# Side-chain swaps in an antibody Fv against a Thalassospira tail protein

Target, a tail protein from Thalassospira (possibly one domain of it): MALKSPLPYGTDKTLDKITVRRPLSGDLRGVKLTQLAELDTNVLFILLPRITMPAINESHVQQLDARDALAIMQEISVNFFTE

Starting Fv, with each chain numbered sequentially: VH: QVQLQQSDAELVKPGASVKISCKASGYTFTDRPMHWVKQKPEQGLEWIGYILAEEGFTKYNEKFKGKATLTADKSSSTAYMQLNSLTSEDSAVYFCKMVRPRYWGQGTTLTVSS VL: DIVMTQSQKFMSTSLGNRVSVTCKASQNVNKYLAWFQQKPGQSPKTLIYSASTRHSGVPDRFTGSGSGTDFTLTINNVQSEDLAEYFCQQGIKLPLTFGGGTKLEIK

In silico complex, binder last:
Amino acid sequence: MALKSPLPYGTDKTLDKITVRRPLSGDLRGVKLTQLAELDTNVLFILLPRITMPAINESHVQQLDARDALAIMQEISVNFFTE
Amino acid sequence: QVQLQQSDAELVKPGASVKISCKASGYTFTDRPMHWVKQKPEQGLEWIGYILAEEGFTKYNEKFKGKATLTADKSSSTAYMQLNSLTSEDSAVYFCKMVRPRYWGQGTTLTVSS
Amino acid sequence: DIVMTQSQKFMSTSLGNRVSVTCKASQNVNKYLAWFQQKPGQSPKTLIYSASTRHSGVPDRFTGSGSGTDFTLTINNVQSEDLAEYFCQQGIKLPLTFGGGTKLEIK
Repeated sequence: MALKSPLPYGTDKTLDKITVRRPLSGDLRGVKLTQLAELDTNVLFILLPRITMPAINESHVQQLDARDALAIMQEISVNFFTE
Repeated sequence: QVQLQQSDAELVKPGASVKISCKASGYTFTDRPMHWVKQKPEQGLEWIGYILAEEGFTKYNEKFKGKATLTADKSSSTAYMQLNSLTSEDSAVYFCKMVRPRYWGQGTTLTVSS
Repeated sequence: DIVMTQSQKFMSTSLGNRVSVTCKASQNVNKYLAWFQQKPGQSPKTLIYSASTRHSGVPDRFTGSGSGTDFTLTINNVQSEDLAEYFCQQGIKLPLTFGGGTKLEIK
């Protein structure tokens, strides 16, 4: 998934893309499925550290452009719920 | 191996109610949505709604609110759809389906006839 | 509601030919478009999801393309077992909606 706004990563790096894998049941600990169904982006702080390549932490999630956060959330929701 | 096994065909009178079942086997269904779809000859497919059995959370197509009620029994891995106040317009094949993994039940034919 | 339109209700072709089934959405659905195959007397089966990703076990002669509002399912080297009805479905917005279907006949 290409990011509209590159994400600072480490000291001198930026990420132009991240890979978001399909969540397994273990990845959903602490996540309500209704949050996924309703596109509640707060869930990304819990999920993305578990399912991204390269791995990102809460600080990185905090810095995501809102458009990138919504695009990631839509991808997870559609892959999980509707398609 | 996942299977979705639906209850047998139903022949019912107008004004009655019917409850169609969909039993999931070979996989856990409680943490993913079970969808229901109506198919009429020559009218295609209509999405009715889904249920998340773990939380009892439902979403309905507005067209089917008041007509369909989705429930689930976690202990038996069975989803249910109740159809109320039946008319001839409710005569159709009804499918349950999962998205993860992508499986459809075999369908349940409902015939509403006076 | 997002209206999904399959303008061709019936299509007829010969074995080995290439056929294209089209689907148009009334609103942008990005890549969130699935294709289903329903053979006579059977339940639907997923062929394609996310516009172009083949479901497991689907022959590579089935390809999906498009994004946004205009989508195509292409069947290359049509085989006799491809006699079926083909539906598109958008997955971006509830209520989920389906195209009216395209019945493929093989001469």

All structures described here, and all gains, losses and neutral outcomes, were computed rather than measured.

## Around target F80 to E83

In trial 1, VL Y49V was predicted to be tolerated. The framework tyrosine had rested against target E83, which the smaller valine hardly reached, while VH Y50 gained contact with target F81. The ring appeared dispensable, and the starting design remained the incumbent.

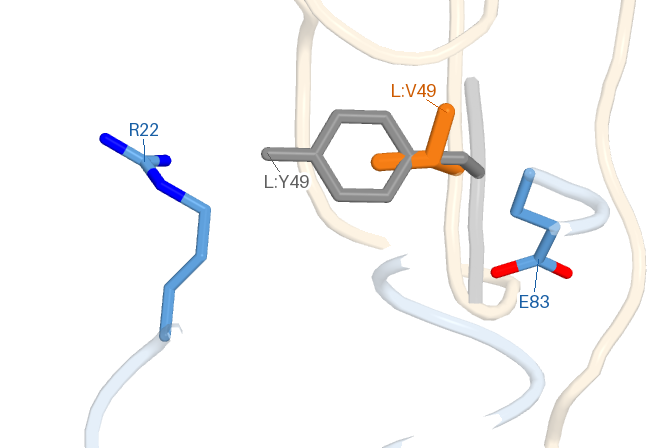
VL Y49V, with the old side chain in gray, the new one in orange, and target R22 and E83 in blue. Only one of the repeated predictions is pictured each time, with dashes for its possible hydrogen bonds; the text counts only contacts that most of the models share.

Trial 2, VH L52V+R100L, left predicted affinity about level. In CDR-H2, valine kept contact with target L33 but lost F81. In CDR-H3, leucine stayed against target R22 and F80, removing a positive charge near R22 but giving up arginine's hydrogen bonds to target N79. These effects may have offset each other, and neither swap was kept.

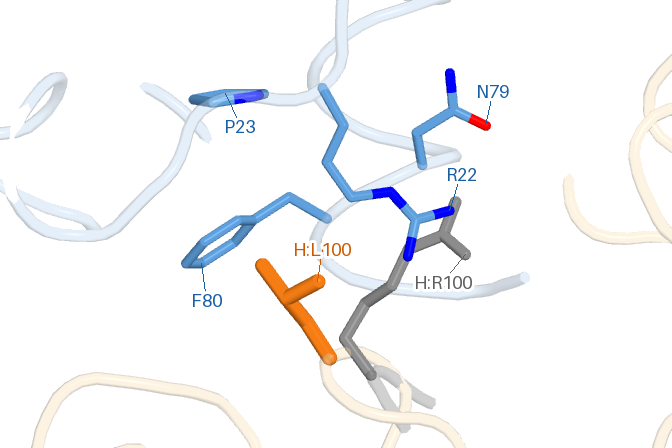
VH R100L with target R22, P23, N79 and F80.

With VH L52V and VL Y49V+G91K in trial 3, predicted affinity rose sharply. Both valines again made reduced contact. In CDR-L3, lysine hydrogen-bonded to the backbone of target T82 and lay along T82 and E83, where glycine had offered only a backbone hydrogen bond to T82. VH H35, Y50 and F57 gained contacts, while VL L33 and Q89 lost hydrogen bonds. A long, positive side chain plausibly suited the acidic E83, but G91K was not tested alone, so the gain belonged to the combination. This variant became the incumbent.

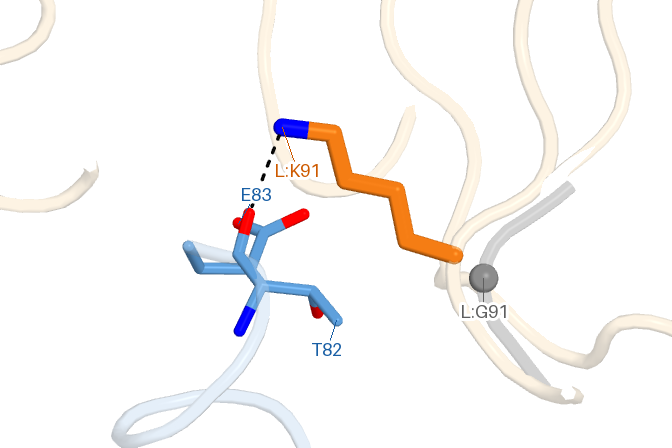
VL G91K with target T82 and E83.

Trial 4 combined VH E55I+R102N with VL V49I and was predicted to diminish binding. VH I55 touched target L33 as glutamate had, and VL I49 reached target E83. However, VH N102 lost arginine's hydrogen bond to the E83 backbone, and VH V52 and F57 came away from target L33. Any of these losses might have contributed, and the swaps were dropped.

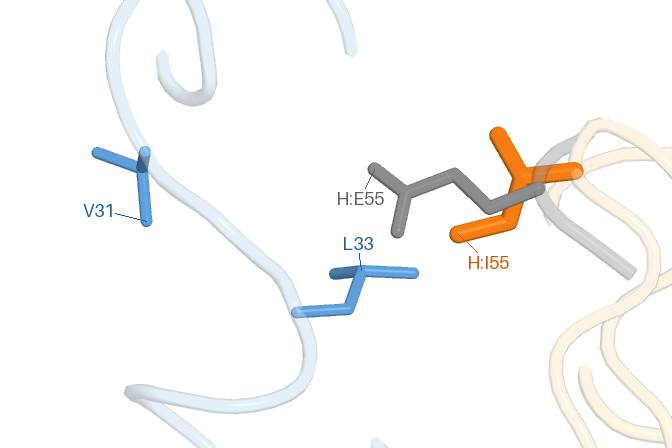
VH E55I with target V31 and L33.

## The VL loops and target Q74 to T82

VL S50D+I92L, in trial 5, had little effect on predicted affinity. Leucine preserved isoleucine's contact with target Q74. Aspartate gave up serine's hydrogen bond to target E83 and placed a negative charge near target E75, a seemingly unfavorable exchange that carried no evident net cost in this pair. The incumbent stood.

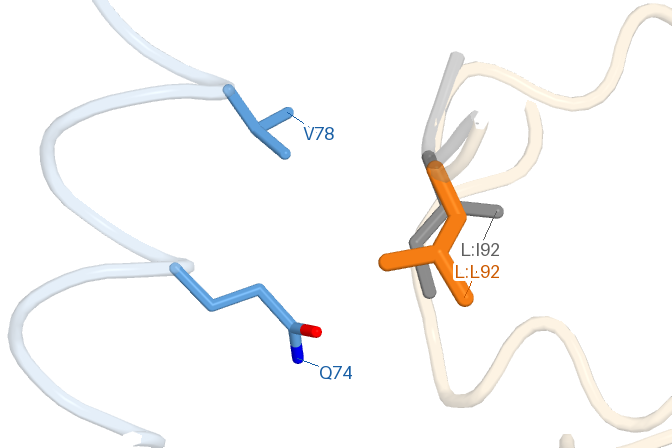
VL I92L with target Q74 and V78.

Predicted affinity fell with VL L96I in trial 6. Either isomer contacted target T82, but VH R100 and R102 lost their hydrogen bonds to the backbone of target E83. Branching closer to the main chain may have nudged this end of the target out of position. Leucine was retained.

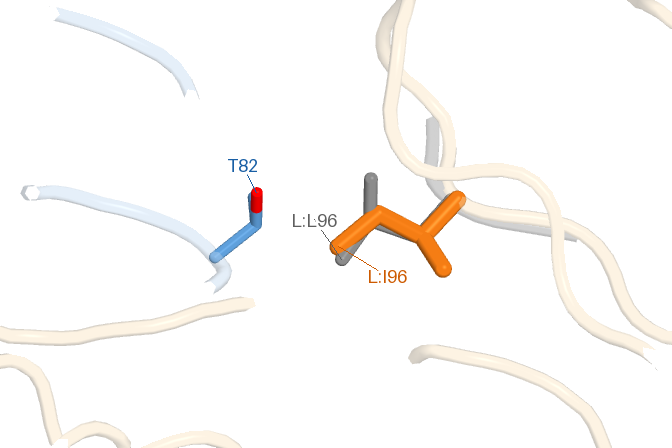
VL L96I with target T82.

In trial 7, VL Y32M was predicted to be severely damaging. The CDR-L1 tyrosine had covered target Q74, E75 and V78 and hydrogen-bonded to E75. Methionine kept only V78, and the neighboring salt bridge from VL K31 to target E75 also disappeared. This helical surface seemed to need a broad ring with a polar tip, which a flexible thioether could not imitate. The swap was discarded.

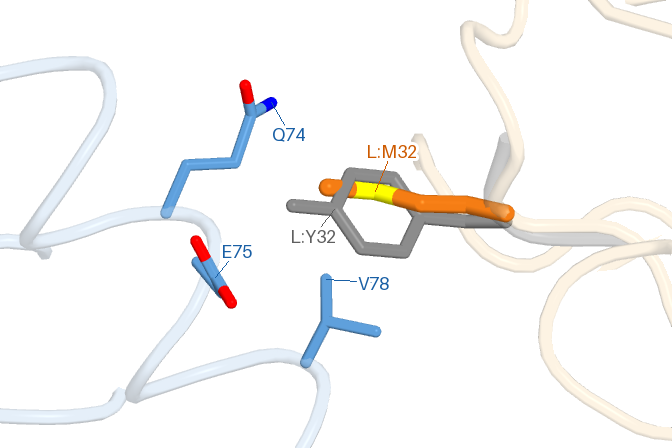
VL Y32M with target Q74, E75 and V78.

Trial 8 paired VH E55S with VL Y32Q, and predicted affinity fell steeply. The glutamate had touched target L33, and the tyrosine had spanned target Q74, E75 and V78. The variant could not be placed reliably on the target, leaving its contacts unknown. The result agreed with a need for the ring, although E55S could have contributed. Neither swap was carried forward.

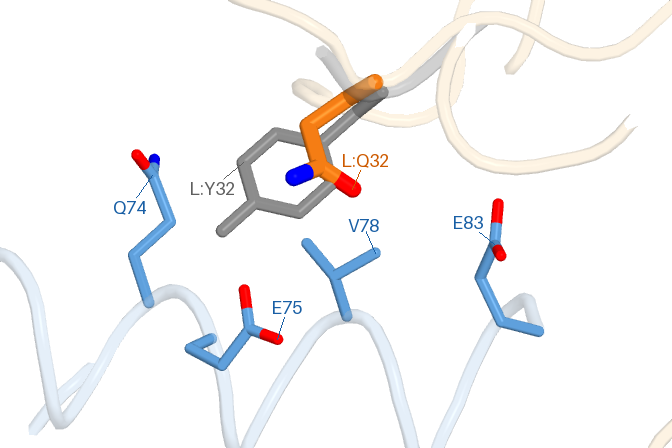
VL Y32Q laid onto the incumbent's pose, with target Q74, E75, V78 and E83.

## CDR-H2 and CDR-L3 around target F81 and T82

The swaps of trial 9, VH Y50R+F57I, were predicted to be damaging. Arginine maintained tyrosine's contact with target F81. Isoleucine touched only target L33, whereas phenylalanine had extended across L33, T34, A37 and F81. VH H35 also lost its packing against target T82. Reduced coverage of a largely nonpolar patch was a plausible cause, though the swaps were not separated. Both rings stayed in the incumbent.

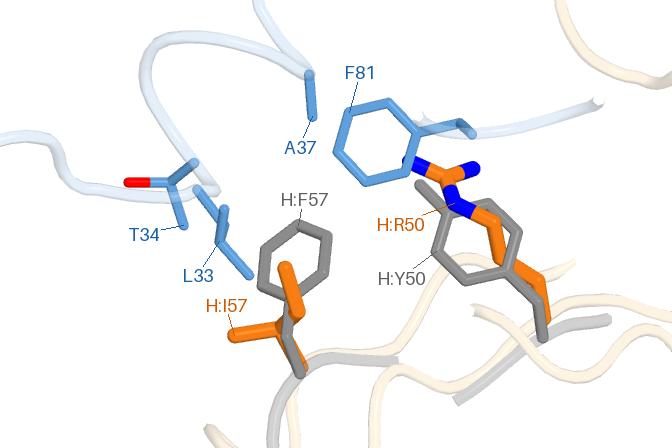
VH Y50R+F57I with target L33, T34, A37 and F81.

In trial 10, VL K91Y+I92N was predicted to diminish binding greatly. Tyrosine contacted target V78, T82 and E83 but lacked lysine's hydrogen bond to the T82 backbone. Asparagine replaced nonpolar contact at target Q74 with hydrogen bonds, and VH R100 lost its hold on target E83. The new contacts apparently could not make up for those lost, or for removing the positive charge beside E83. The pair was rejected.

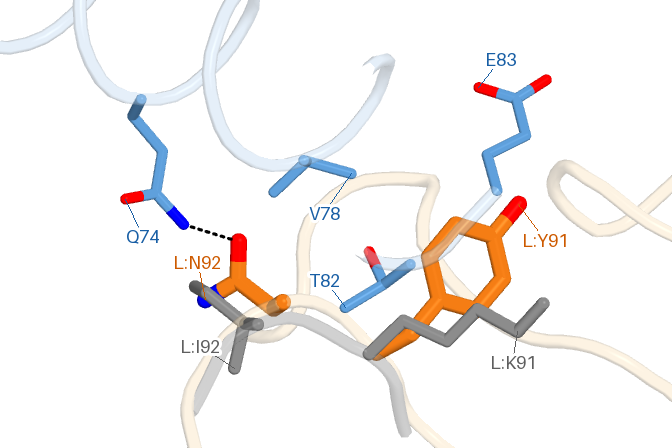
VL K91Y+I92N with target Q74, V78, T82 and E83.

## CDR-H3 and target R22

VH R100L+P101L was predicted to boost binding in trial 11. VH L100 remained against target R22 and E83 without arginine's like charge near R22, although VH positions 100 and 102 no longer hydrogen-bonded to the E83 backbone. Neither proline nor leucine at VH 101 touched the target consistently. Relief of repulsion may have helped, as may a change in loop shape. Because R100L had brought no net gain in trial 2, in a different setting, it could not take the credit alone. Both swaps entered the incumbent.

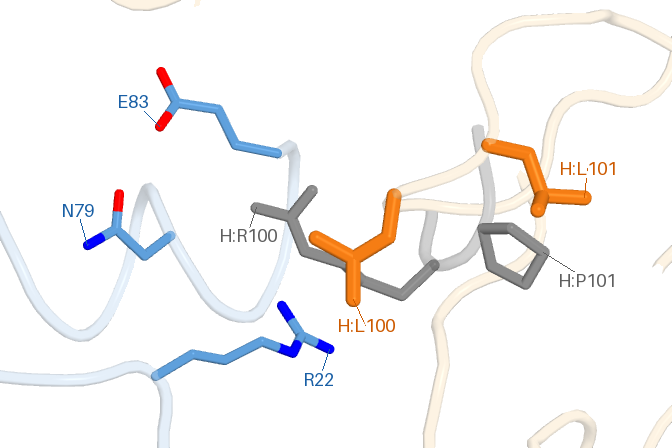
VH R100L+P101L with target R22, N79 and E83.

Trial 12 introduced VH L100F, and predicted affinity fell. Phenylalanine kept leucine's contacts with target R22 and E83, reached target N79, and formed a hydrogen bond between its own backbone and that of E83. VH K97 and VL V49 also engaged E83. These added contacts did not explain the decline, and leucine stayed.

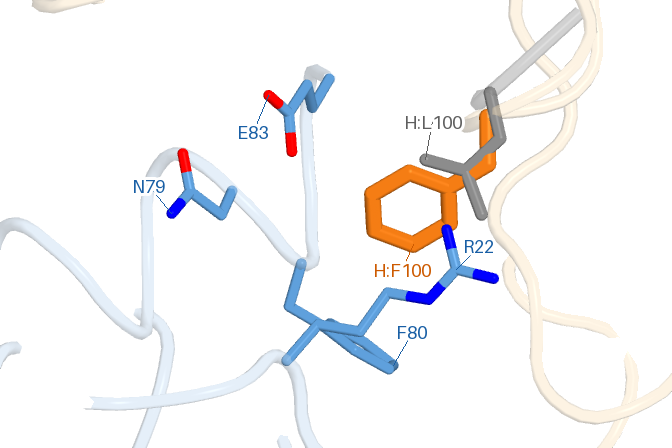
VH L100F with target R22, N79, F80 and E83.

## Near target S25, L28 and Q74

In trial 13, VH E54L was predicted to be advantageous. The CDR-H2 glutamate had only grazed target S25, and leucine lightly brushed both S25 and L28. Elsewhere, VL V49 settled against target E83, while VL Y32 lost its packing against target E75. An uncharged, nonpolar residue may have better suited the surroundings of L28, but such faint contacts offered only a partial explanation. The swap joined the incumbent.

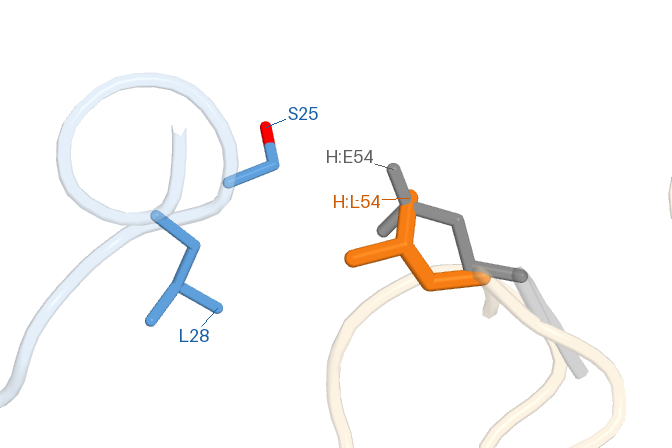
VH E54L with target S25 and L28.

Predicted affinity held steady with VL N30S in trial 14. Asparagine had been at the fringe of target Q74, and the shorter serine made no lasting contact, suggesting that this CDR-L1 side chain contributed little. The incumbent was unchanged.

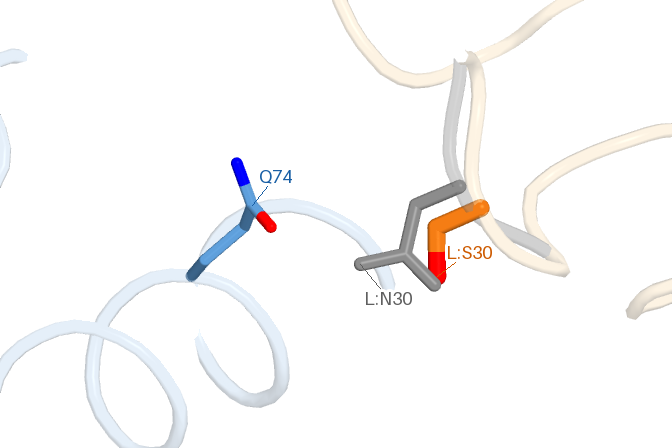
VL N30S with target Q74.

## CDR-H1 and CDR-H2 near target F81 and A37

Trial 15, VH H35D+K59F, was predicted to be highly damaging. Histidine had hydrogen-bonded to the backbone of target F81 and rested against T82, whereas lysine had only skimmed target A37 and E38. No dependable bound arrangement emerged for the variant. Replacing a closely engaged histidine with a short, charged side chain was a plausible cause, but an effect of K59F could not be excluded. Both swaps were dropped.

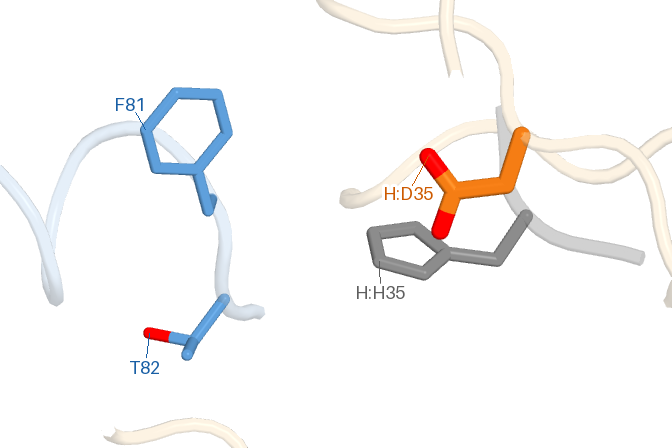
VH H35D with target F81 and T82.

## The whole interface

The best design was the incumbent from trial 13, carrying VH L52V+E54L+R100L+P101L and VL Y49V+G91K. Its predicted affinity was far above that of the starting Fv, and its interface was modelled with confidence.

Final sequence: VH: QVQLQQSDAELVKPGASVKISCKASGYTFTDRPMHWVKQKPEQGLEWIGYIVALEGFTKYNEKFKGKATLTADKSSSTAYMQLNSLTSEDSAVYFCKMVLLRYWGQGTTLTVSS VL: DIVMTQSQKFMSTSLGNRVSVTCKASQNVNKYLAWFQQKPGQSPKTLIVSASTRHSGVPDRFTGSGSGTDFTLTINNVQSEDLAEYFCQQKIKLPLTFGGGTKLEIK

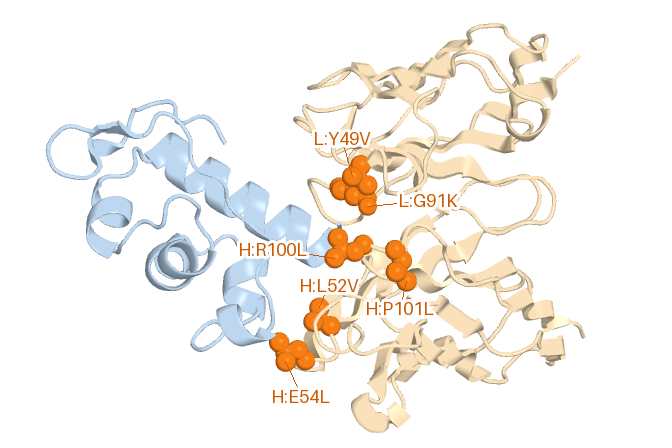
The whole final complex, with the target in pale blue, the binder in pale orange, and side chains that differ from the start as orange spheres.

The predictions favored a binder that enclosed target F80 to E83 and held the helical surfaces on either side. At the center, VH H35 and VL K91 supplied hydrogen bonds to the target backbone, surrounded by packing from VH P33, Y50 and V99 and VL V49 and L96. On one side, target Q74, E75 and V78 were best served by tyrosine's ring and hydroxyl at VL 32, with the positive VL K31 pairing with E75. On the other, the patch formed by target L33, T34, A37 and F81 suited the aromatic VH F57, supported by the small, nonpolar VH V52. Leucine was favored over glutamate at VH 54, and leucines at VH 100 and 101 were favored as a pair.

Among single swaps, the predictions argued against methionine at VL 32, isoleucine at VL 96 and phenylalanine at VH 100. They also disfavored combinations that replaced VH H35, VL K91, the rings of VH Y50 and F57, or VH E55 and R102. Additional contacts alone did not guarantee higher predicted affinity.